# Antibody loop swaps against an Acetobacter DUF3850 protein

One lysine stood out on the target, a DUF3850 domain-containing protein from Acetobacter. It sat on a strand at the centre of the site, where the starting antibody Fv met it with a salt bridge, hydrogen bonds and an aromatic ring.

Target: MEHPSRREGVRHKLKIKPSYFAALKRGEKTCEIRLNDRDYRVGDVLDFAPIRDDGTYTGEVATYGVSHVLKDFEGLAEGYVALSLR

Starting Fv: VH: EVQLVESGPALVKPTQTLTLTCSFSGFSLNSPLLVISWIRQPPGKALEWLALIGPPEKPGYITYSSSLKTRLTISKDTSKSQVVLTMTNMDPVDTATYYCARGYDSERTFDIRFDLWGRGTLVTVSS VL: QPVLTQPPSASGTPGQRVTISCSGSSSNIEGLGVSWYQQVPGTAPKLLIYGSNKRPSGVPDRFSGSKSATSASLAISGLQSEDEADYYCAAVDLSLDIEVVFGGGTKLTVL

The predicted pose of the binder on its target:
């Protein structure tokens, strides 16, 4: 059994607005802030799928690794994390 | 009290269109994360998801089971606290208990859960 | 064949721990949260677990969930006679569009 801080990376499939998706792909967006509903950890893999305002899925996916997790920080709402992407 | 009630015909003949209404009370359709879904269960068989309709501020946020998509239409009337499902061209294999359920969908994940279910209504399709 | 595969039945005696598996794929369980529903015969389903391992208020802590890769598991510890029911897993499936899929259900018998 792995030590909790050493678990193998977990894959998460996540929604994203198309404008943020474009910024991710351009390398302009490198941080993701969201509720820690999935216990995000360094080494996890995030598959972002753009969802249009009408709820439709485009089929595009962009994949990024989590390189750092900022949590329990004064500037974040309770339960939220900031995820550094690489 | 928070509840959902399904209503519609108990008996439908083959080829007819089924119309089911989900009436709810004790909560508002205006919640940004709230969804209403229809799920059916043939007697003695597994649950089968049919359709889902999202928050009222996003009128195009609707998803259907791909296998039944051409037969299904889901709509909502916020002023009446109702969600309506129509299913065309009914067949005896569509005999089932039909449930409506309240759920939550996140704008940021694909995770959907159904935390409140109606008691269901049995629809028998028979000639 | 249901998209998510569950054993059709499971059994145990009072006080034991029972697990129910749910096998999916890369289009659903891998990367997405899993829900579990309990259905006592003749009643509507009730939510037991969401987000793979979270319990809604009012669900006893002897119910727990876990997930690894494309599979999920519901565990019931301290089995009680009232746990006799059908259990369904559910997840979103992204293979075609955004759809909810259920497992085929597991009938749990308490001996």
């Amino acid at each position: 059994m792995e030590h909790p801080s050493r678990r193998e990376g977990v894959r998460h499939k996540l929604k994203i607005k198309p404008s943020y998706f474009a910024a991710l792909k351009r390398g302009e967006k490198t941080c993701e802030i969201r509720l820690n509903d999935r216990d995000y950890r360094v080494g996890d893999v995030l598959d972002f799928a753009p969802i249009r305002d009408d709820g439709t899925y485009t089929g595009e996916v962009a994949t990024y690794g989590v390189s750092h997790v900022l949590k329990d920080f004064e500037g974040l709402a309770e339960g939220y994390v900031a995820l550094s992407l690489r | 009290e928070v509840q959902l009630v399904e209503s519609g015909p108990a008996l439908v003949k083959p080829t007819q269109t089924l119309t089911l209404t989900c009436s709810f009370s004790g909560f508002s359709l205006n919640s940004p994360l709230l969804v209403i879904s229809w799920i059916r269960q043939p007697p003695g068989k597994a649950l089968e998801w049919l359709a889902l309709i999202g928050p009222p501020e996003k009128p195009g946020y609707i998803t259907y089971s791909s296998s039944l998509k051409t037969r299904l239409t889901i709509s909502k009337d916020t002023s009446k606290s109702q969600v309506v499902l129509t299913m065309t061209n009914m067949d005896p294999v569509d005999t089932a208990t039909y449930y409506c359920a309240r759920g939550y969908d996140s704008e940021r994940t694909f995770d959907i859960r159904f935390d409140l279910w109606g008691r269901g209504t049995l629809v028998t399709v028979s000639s | 064949q249901p998209v998510l595969t569950q054993p059709p039945s499971a059994s145990g005696t009072p006080g034991q721990r029972v697990t129910i598996s749910c096998s999916g794929s890369s289009s659903n369980i891998e990367g997405l949260g899993v829900s579990w529903y309990q259905q006592v015969p003749g009643t509507a389903p009730k939510l037991l677990i969401y987000g793979s391992n979270k319990r809604p208020s009012g669900v006893p802590d002897r119910f727990s969930g876990s997930k690894s890769a494309t599979s999920a598991s519901l565990a019931i510890s301290g089995l009680q006679s009232e746990d006799e029911a059908d259990y369904y897993c559910a997840a979103v499936d992204l293979s075609l569009d955004i759809e909810v899929v259920f497992g085929g259900g597991t009938k749990l018998t308490v001996l």

All structures and effects here came from computer prediction, and real binding may differ. Numbering runs sequentially along each chain; antibody residues are marked heavy or light, and unmarked residues belong to the target.

That lysine was K15, held by CDR-H3. CDR-L1 lay along nearby K13, and CDR-H2 reached the loop containing D54 and G55. Each mutant was compared with the reference, the best design up to that point.

## Heavy S106Y, E107G and F110Y

Heavy S106Y, E107G and F110Y were predicted to be severely damaging, leaving no reliable pose. In CDR-H3, heavy S106 had hydrogen-bonded to K15 through backbone, while heavy F110 rested against K13, L14, K15, A49 and I51. A hydroxyl may suit that partly nonpolar patch poorly, though the added bulk and flexible glycine earlier in the loop were also suspects.

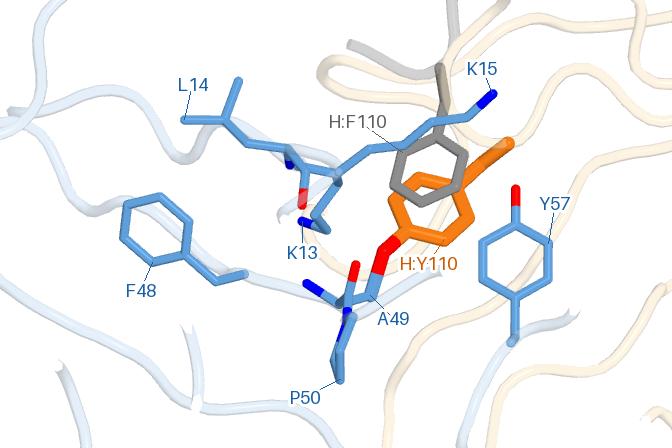
Heavy F110Y near K13, L14, K15 and A49, with the old side chain gray, the new one orange and target residues blue. These views use one predicted model apiece and draw its polar contacts as dashes; the description keeps to bonds found in a majority of the models.

## Heavy K58N and light L94D

The predicted effect of heavy K58N with light L94D was negative. The asparagine leaned on D54, and the CDR-L3 aspartate gained a salt bridge to K13. However, light S26 and E30 lost their backbone hydrogen bonds to K13, and light K67 came close to the like-charged R38. The new charge pair may have cost CDR-L1 its alignment.

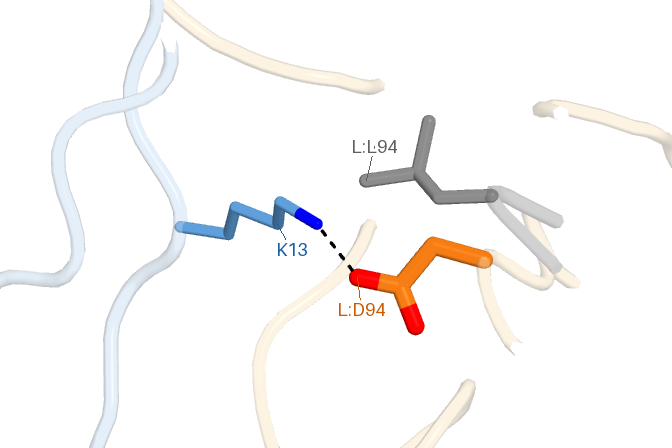
Light L94D beside K13.

## Heavy G60P, R108E and T109E

Heavy G60P, R108E and T109E were predicted to destabilize the complex greatly, and no dependable pose emerged. Heavy R108 had formed a salt bridge with E32, and both it and heavy T109 had hydrogen-bonded to K15. The glutamates may have been repelled by E32 and D37, or the proline may have distorted CDR-H2.

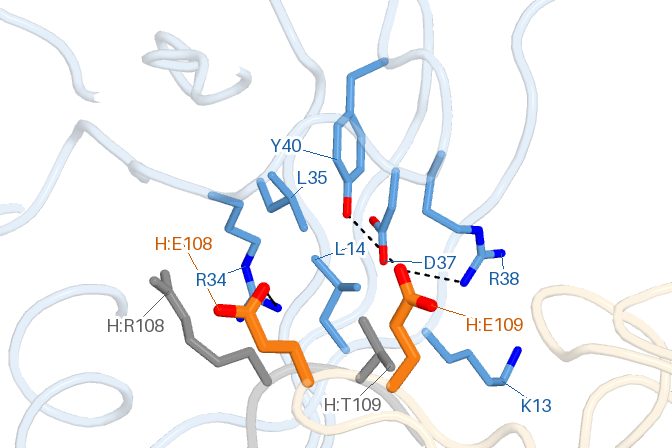
Heavy R108E and T109E near R34, D37 and R38.

## Heavy S106T, R108Y and T109K

Together, heavy S106T, R108Y and T109K were predicted to be harmful. All kept their backbone bonds to K15, but the tyrosine lacked the arginine's links to E32 and I33. The lysine paired with D37 while sitting close to positive R38, and light K54 lost its bond to D37. With opposite charges adjacent on the target, attraction probably came with repulsion.

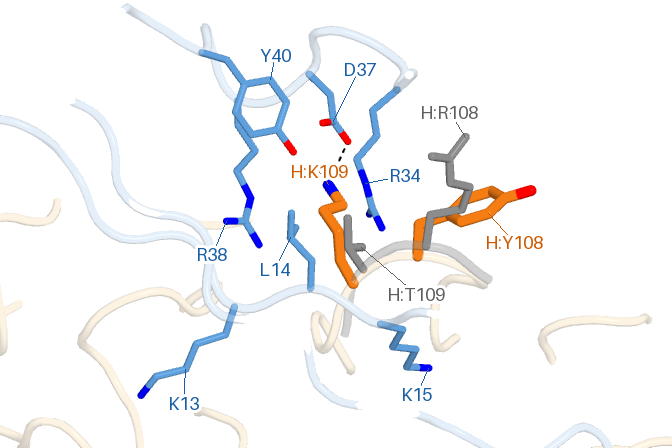
Heavy T109K and R108Y near K15, R34, D37 and R38.

## Light S26V, G31L and G33N

Light S26V, G31L and G33N were predicted to be very harmful, with no trustworthy placement of the Fv. In CDR-L1, light G31 had bonded backbone to backbone with K13 and also reached R38. Glycine permits a close approach that leucine might obstruct, although the swaps were not tested separately.

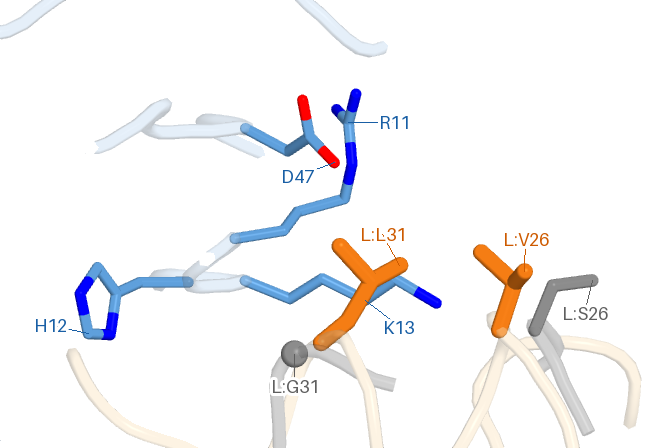
Light G31L and S26V near R11, H12 and K13, with the mutant laid onto the reference pose.

## Heavy E107P and light S26P

Heavy E107P with light S26P was predicted to be helpful, and this mutant became the reference. Local contacts held: heavy P107 only grazed K15, and light P26 kept the backbone bond to K13. The gains came in CDR-H2, where heavy K58 met G55, heavy P59 met D54, and heavy G60 bonded to the D54 backbone. Proline restricts backbone motion, so stiffer loops may have seated the whole Fv better.

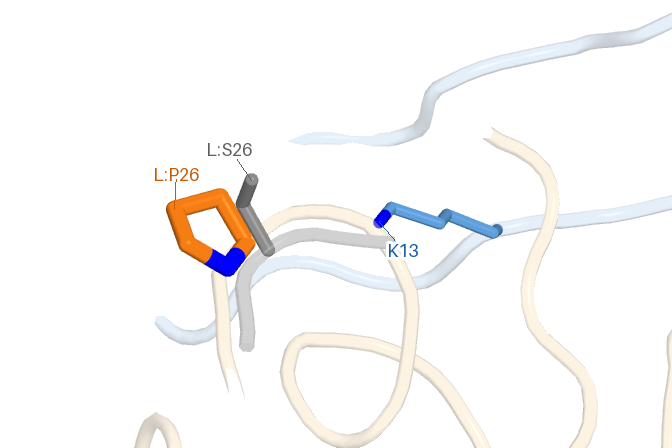
Light S26P beside K13.

## Heavy D111E, light P26S and S27G

For heavy D111E with light P26S and S27G, the predicted effect was negative. The longer acid still paired with R38, and the restored serine still bonded to K13, but the glycine lost a faint contact there. Heavy K58, P59 and F110 lost contacts with G55, D54 and Y57, respectively. A looser CDR-L1 or the longer salt bridge might have shifted the Fv.

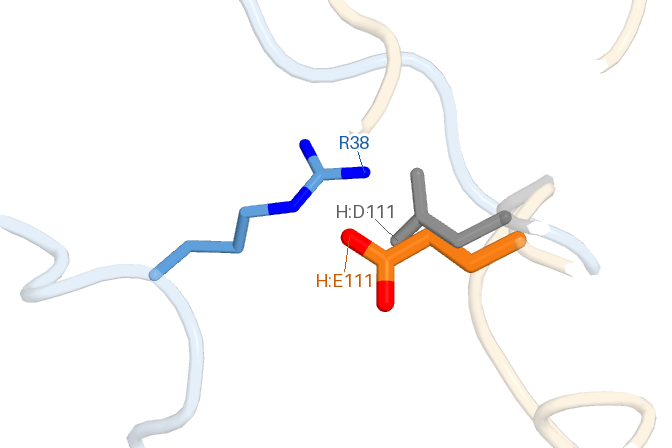
Heavy D111E beside R38.

## Heavy E57D, light E30D and L32N

Heavy E57D with light E30D and L32N was predicted to be advantageous, and all were carried forward. Light D30 still lay against R11 and bonded to K13, and light N32 still touched K13. Heavy D57 lost a marginal contact with D53, and heavy F110 left Y57. Compact polar residues may suit the basic strand, but the contacts did not explain the gain.

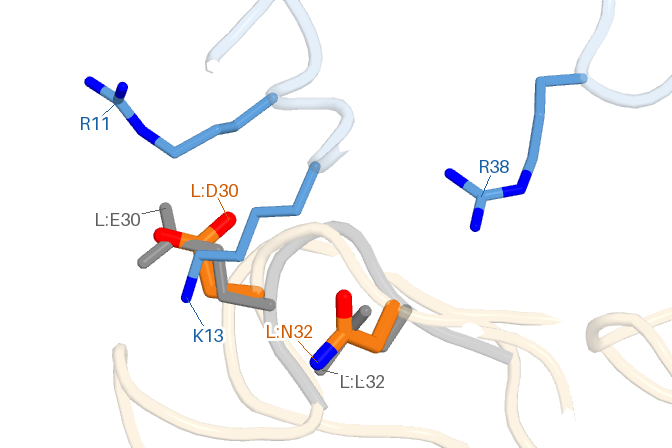
Light E30D and L32N near R11, K13 and R38.

## Heavy F110R, light S27A and D30S

Heavy F110R with light S27A and D30S was predicted to be highly damaging and gave no credible pose. Arginine put a positive charge where the phenyl ring had fitted against K13, L14 and K15, while serine removed an acid beside R11. Either could plausibly have disrupted the fit to this positively charged strand.

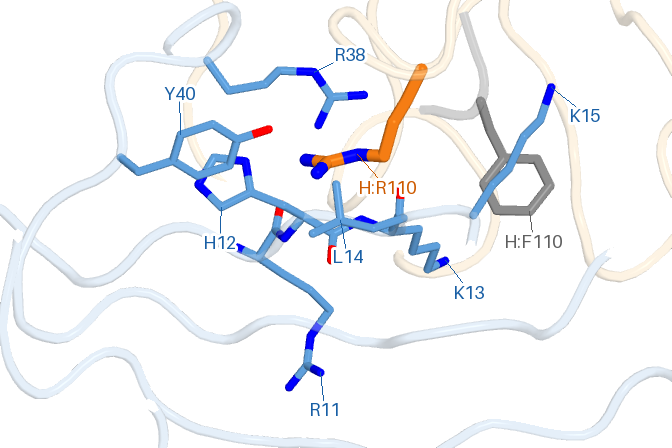
Heavy F110R near K13, L14 and K15, with the mutant laid onto the reference pose.

## Light S27L and G31W

Light S27L and G31W were predicted to destabilize the complex severely, and its arrangement became uncertain. Light S27 had only brushed K13, whereas light G31 had paired with its backbone. Crowding by tryptophan at that close approach seemed the likelier cause.

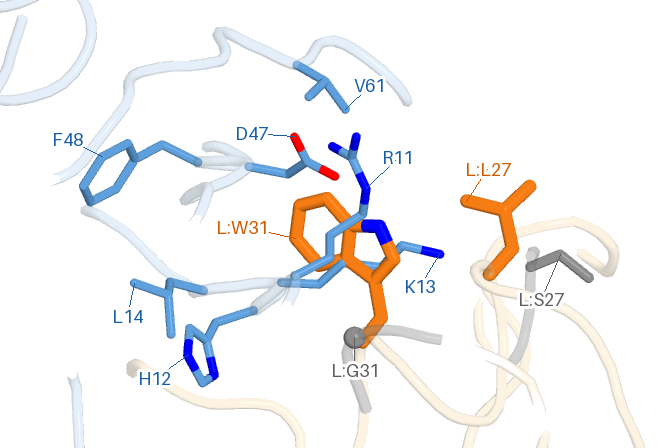
Light G31W and S27L near R11, H12, K13 and L14, with the mutant laid onto the reference pose.

## Heavy R108Y, T109Y and light P26S

Heavy R108Y and T109Y with light P26S were predicted to be harmless but no improvement, so the reference stayed. Heavy Y109 kept the K15 bond, lay against L14, D37 and R38, and hydrogen-bonded to D37 and Y40. Meanwhile, heavy Y108 gave up E32 and I33, heavy F110 left L14, and light G31 lost R38. Light S26 still bonded to K13. Gains and losses may have cancelled.

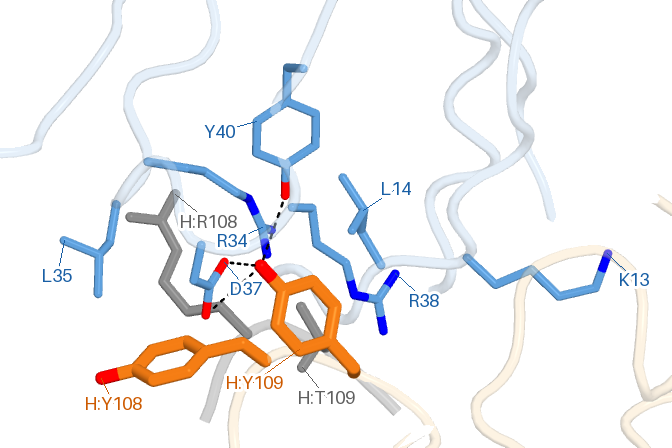
Heavy T109Y and R108Y near L14, R34, D37, R38 and Y40.

## Heavy R108Y, T109D and light N32L

The predicted effect of heavy R108Y and T109D with light N32L was strongly negative. Heavy D109 paired with R38 but sat near the like-charged D37 and lost the backbone bond to K15, while light L32 came away from K13. Heavy Y108 made the same contacts as in the preceding, tolerated mutant, which cast suspicion on the other swaps. Like lysine, aspartate seemed to suit only half of the D37–R38 pair.

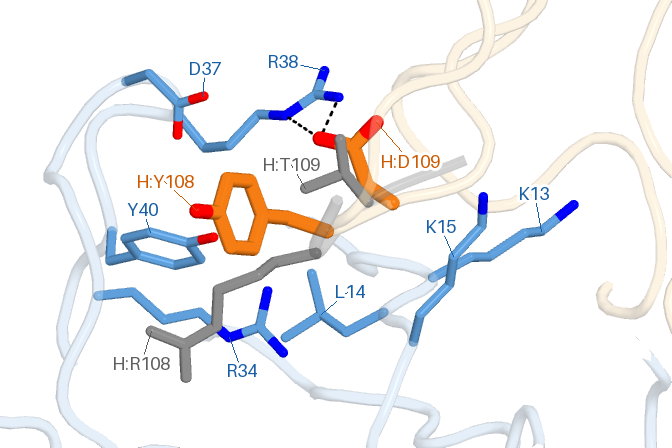
Heavy T109D and R108Y near K15, R34, D37 and R38.

## Heavy L33N, R108V and T109Y

Heavy L33N, R108V and T109Y were predicted to stabilize the complex and gave the new reference. Heavy Y109 again lay against L14, D37 and R38 and bonded to D37 and Y40, its uncharged ring apparently suiting both charges. Heavy V108 kept the backbone bonds to K15 and R34, giving up the E32 salt bridge but also the repulsion from R34. Heavy N33, in CDR-H1, stayed off the target, and light G31 and L94 lost contacts with R38 and K13, respectively.

The earlier heavy Y109 mutant had only broken even, so the valine, the asparagine or the retained light P26 probably mattered too.

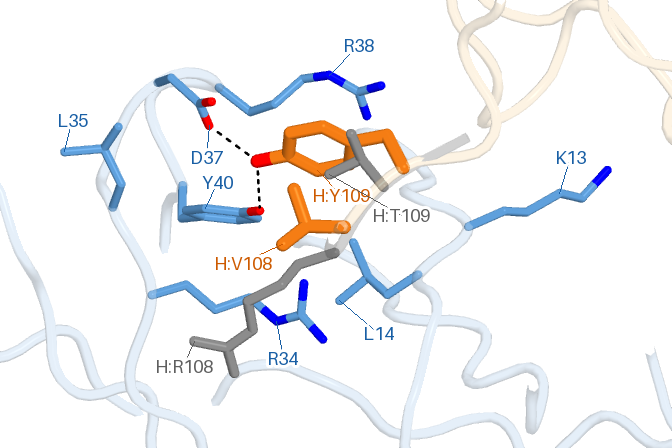
Heavy T109Y and R108V near L14, R34, D37, R38 and Y40.

## Heavy G60A and light S27L

Heavy G60A with light S27L was predicted to be harmful. The alanine lost the backbone bond to D54, while the leucine, like the serine, only skimmed K13. The salt bridge from heavy D111 to R38 and the light N32 contact with K13 also disappeared. CDR-H2 may need a backbone shape that glycine adopts more easily.

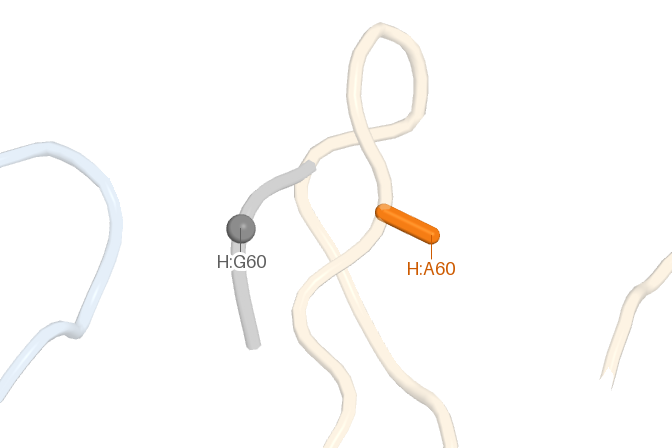
Heavy G60A, with the old binder laid onto the new pose and no target residue close enough to draw.

## Heavy Y61W and light G31Y

Heavy Y61W and light G31Y were predicted to be damaging. The tryptophan preserved the contacts with D54 and G55. Light Y31, however, paired with the backbone of R11 instead of K13 and rested on V10 and H12. Light D30 moved from R11 toward K13, losing the R11 salt bridge it made in the reference. The ring appeared to push CDR-L1 out of register.

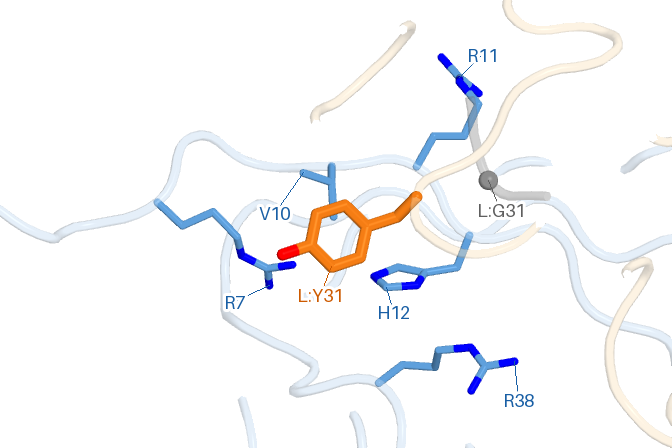
Light G31Y near V10, R11 and H12, with the old binder laid onto the new pose.

## Heavy D105S, light P26E and G31Y

Heavy D105S with light P26E and G31Y was predicted to be very damaging, and no convincing pose remained. Serine could not replace the salt bridge to K15, and both light swaps altered residues that had bonded to K13. Disturbing both lysine anchors may explain why this mutant fared worse than the previous one with light Y31.

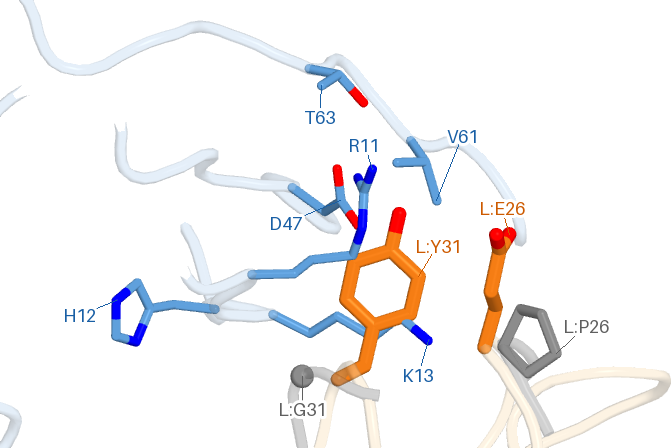
Light G31Y and P26E near R11, H12 and K13, with the mutant laid onto the reference pose.

## Heavy Y61F, D105I and light D97R

Heavy Y61F and D105I with light D97R had a strongly negative predicted effect, leaving the pose unresolved. Heavy Y61 had bonded to D54 through backbone, which phenylalanine could also do, and light D97 had hardly reached Y57. Losing the acidic partner of K15 was a likelier cause, perhaps compounded by adding arginine near a basic site.

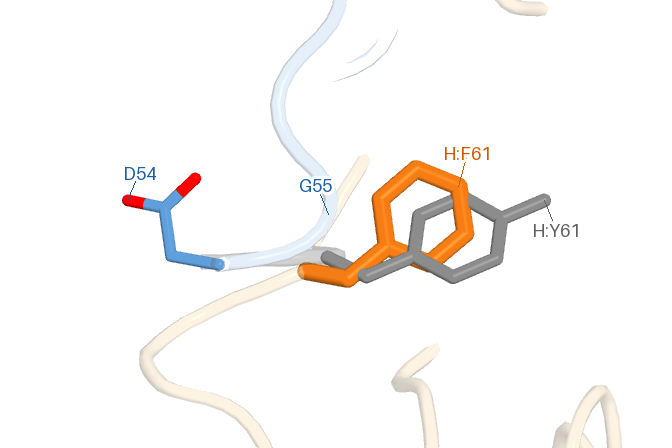
Heavy Y61F near D54 and G55, with the mutant laid onto the reference pose.

## Heavy K58T and light N28E

Heavy K58T with light N28E was predicted to be markedly harmful. The threonine kept the contacts with D54 and G55, but the glutamate lost a slight touch on K13. Heavy D111 also parted from R38, and light N32 from K13. Light N28 may have supported the shape of CDR-L1, though these losses did not fully explain so large an effect.

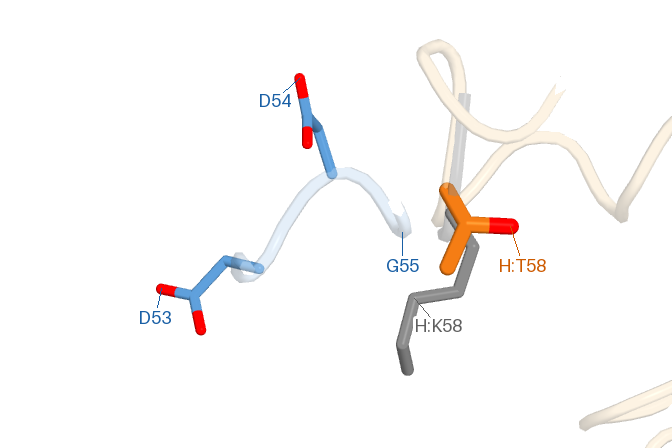
Heavy K58T near D53, D54 and G55.

## The final design

The best design carried heavy L33N, E57D, E107P, R108V and T109Y with light S26P, E30D and L32N. It was predicted to be far better than the start, with a confidently modelled interface.

Final Fv: VH: EVQLVESGPALVKPTQTLTLTCSFSGFSLNSPNLVISWIRQPPGKALEWLALIGPPDKPGYITYSSSLKTRLTISKDTSKSQVVLTMTNMDPVDTATYYCARGYDSPVYFDIRFDLWGRGTLVTVSS VL: QPVLTQPPSASGTPGQRVTISCSGSPSNIDGNGVSWYQQVPGTAPKLLIYGSNKRPSGVPDRFSGSKSATSASLAISGLQSEDEADYYCAAVDLSLDIEVVFGGGTKLTVL

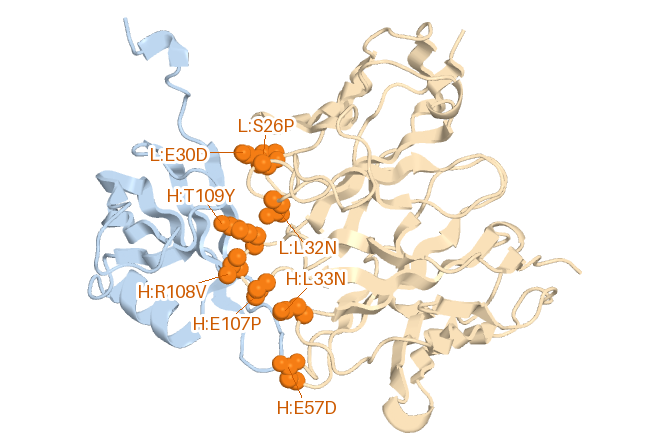
The final complex, with the target pale blue, the binder pale orange and side chains that differ from the start as orange spheres.

## What the predictions favored

Because swaps came in groups, single-position preferences remained inferences. The predictions favored close backbone pairing with the K13–K15 strand, through light G31 and heavy positions 106, 108 and 109. Phenylalanine at heavy 110 covered that strand, A49 and I51. Short acids at heavy 105, heavy 111 and light 30 met K15, R38 and R11.

Beside D37 and R38, the best design had neutral tyrosine at heavy 109, and valine sufficed at heavy 108. Heavy G60 and Y61 held the D54 loop by its backbone, and prolines at heavy 107 and light 26 accompanied a closer fit there.

The predictions argued against bulk at light 31, charge at heavy 109, replacing heavy G60, D105 or F110, and gaining a salt bridge at the expense of backbone hydrogen bonds.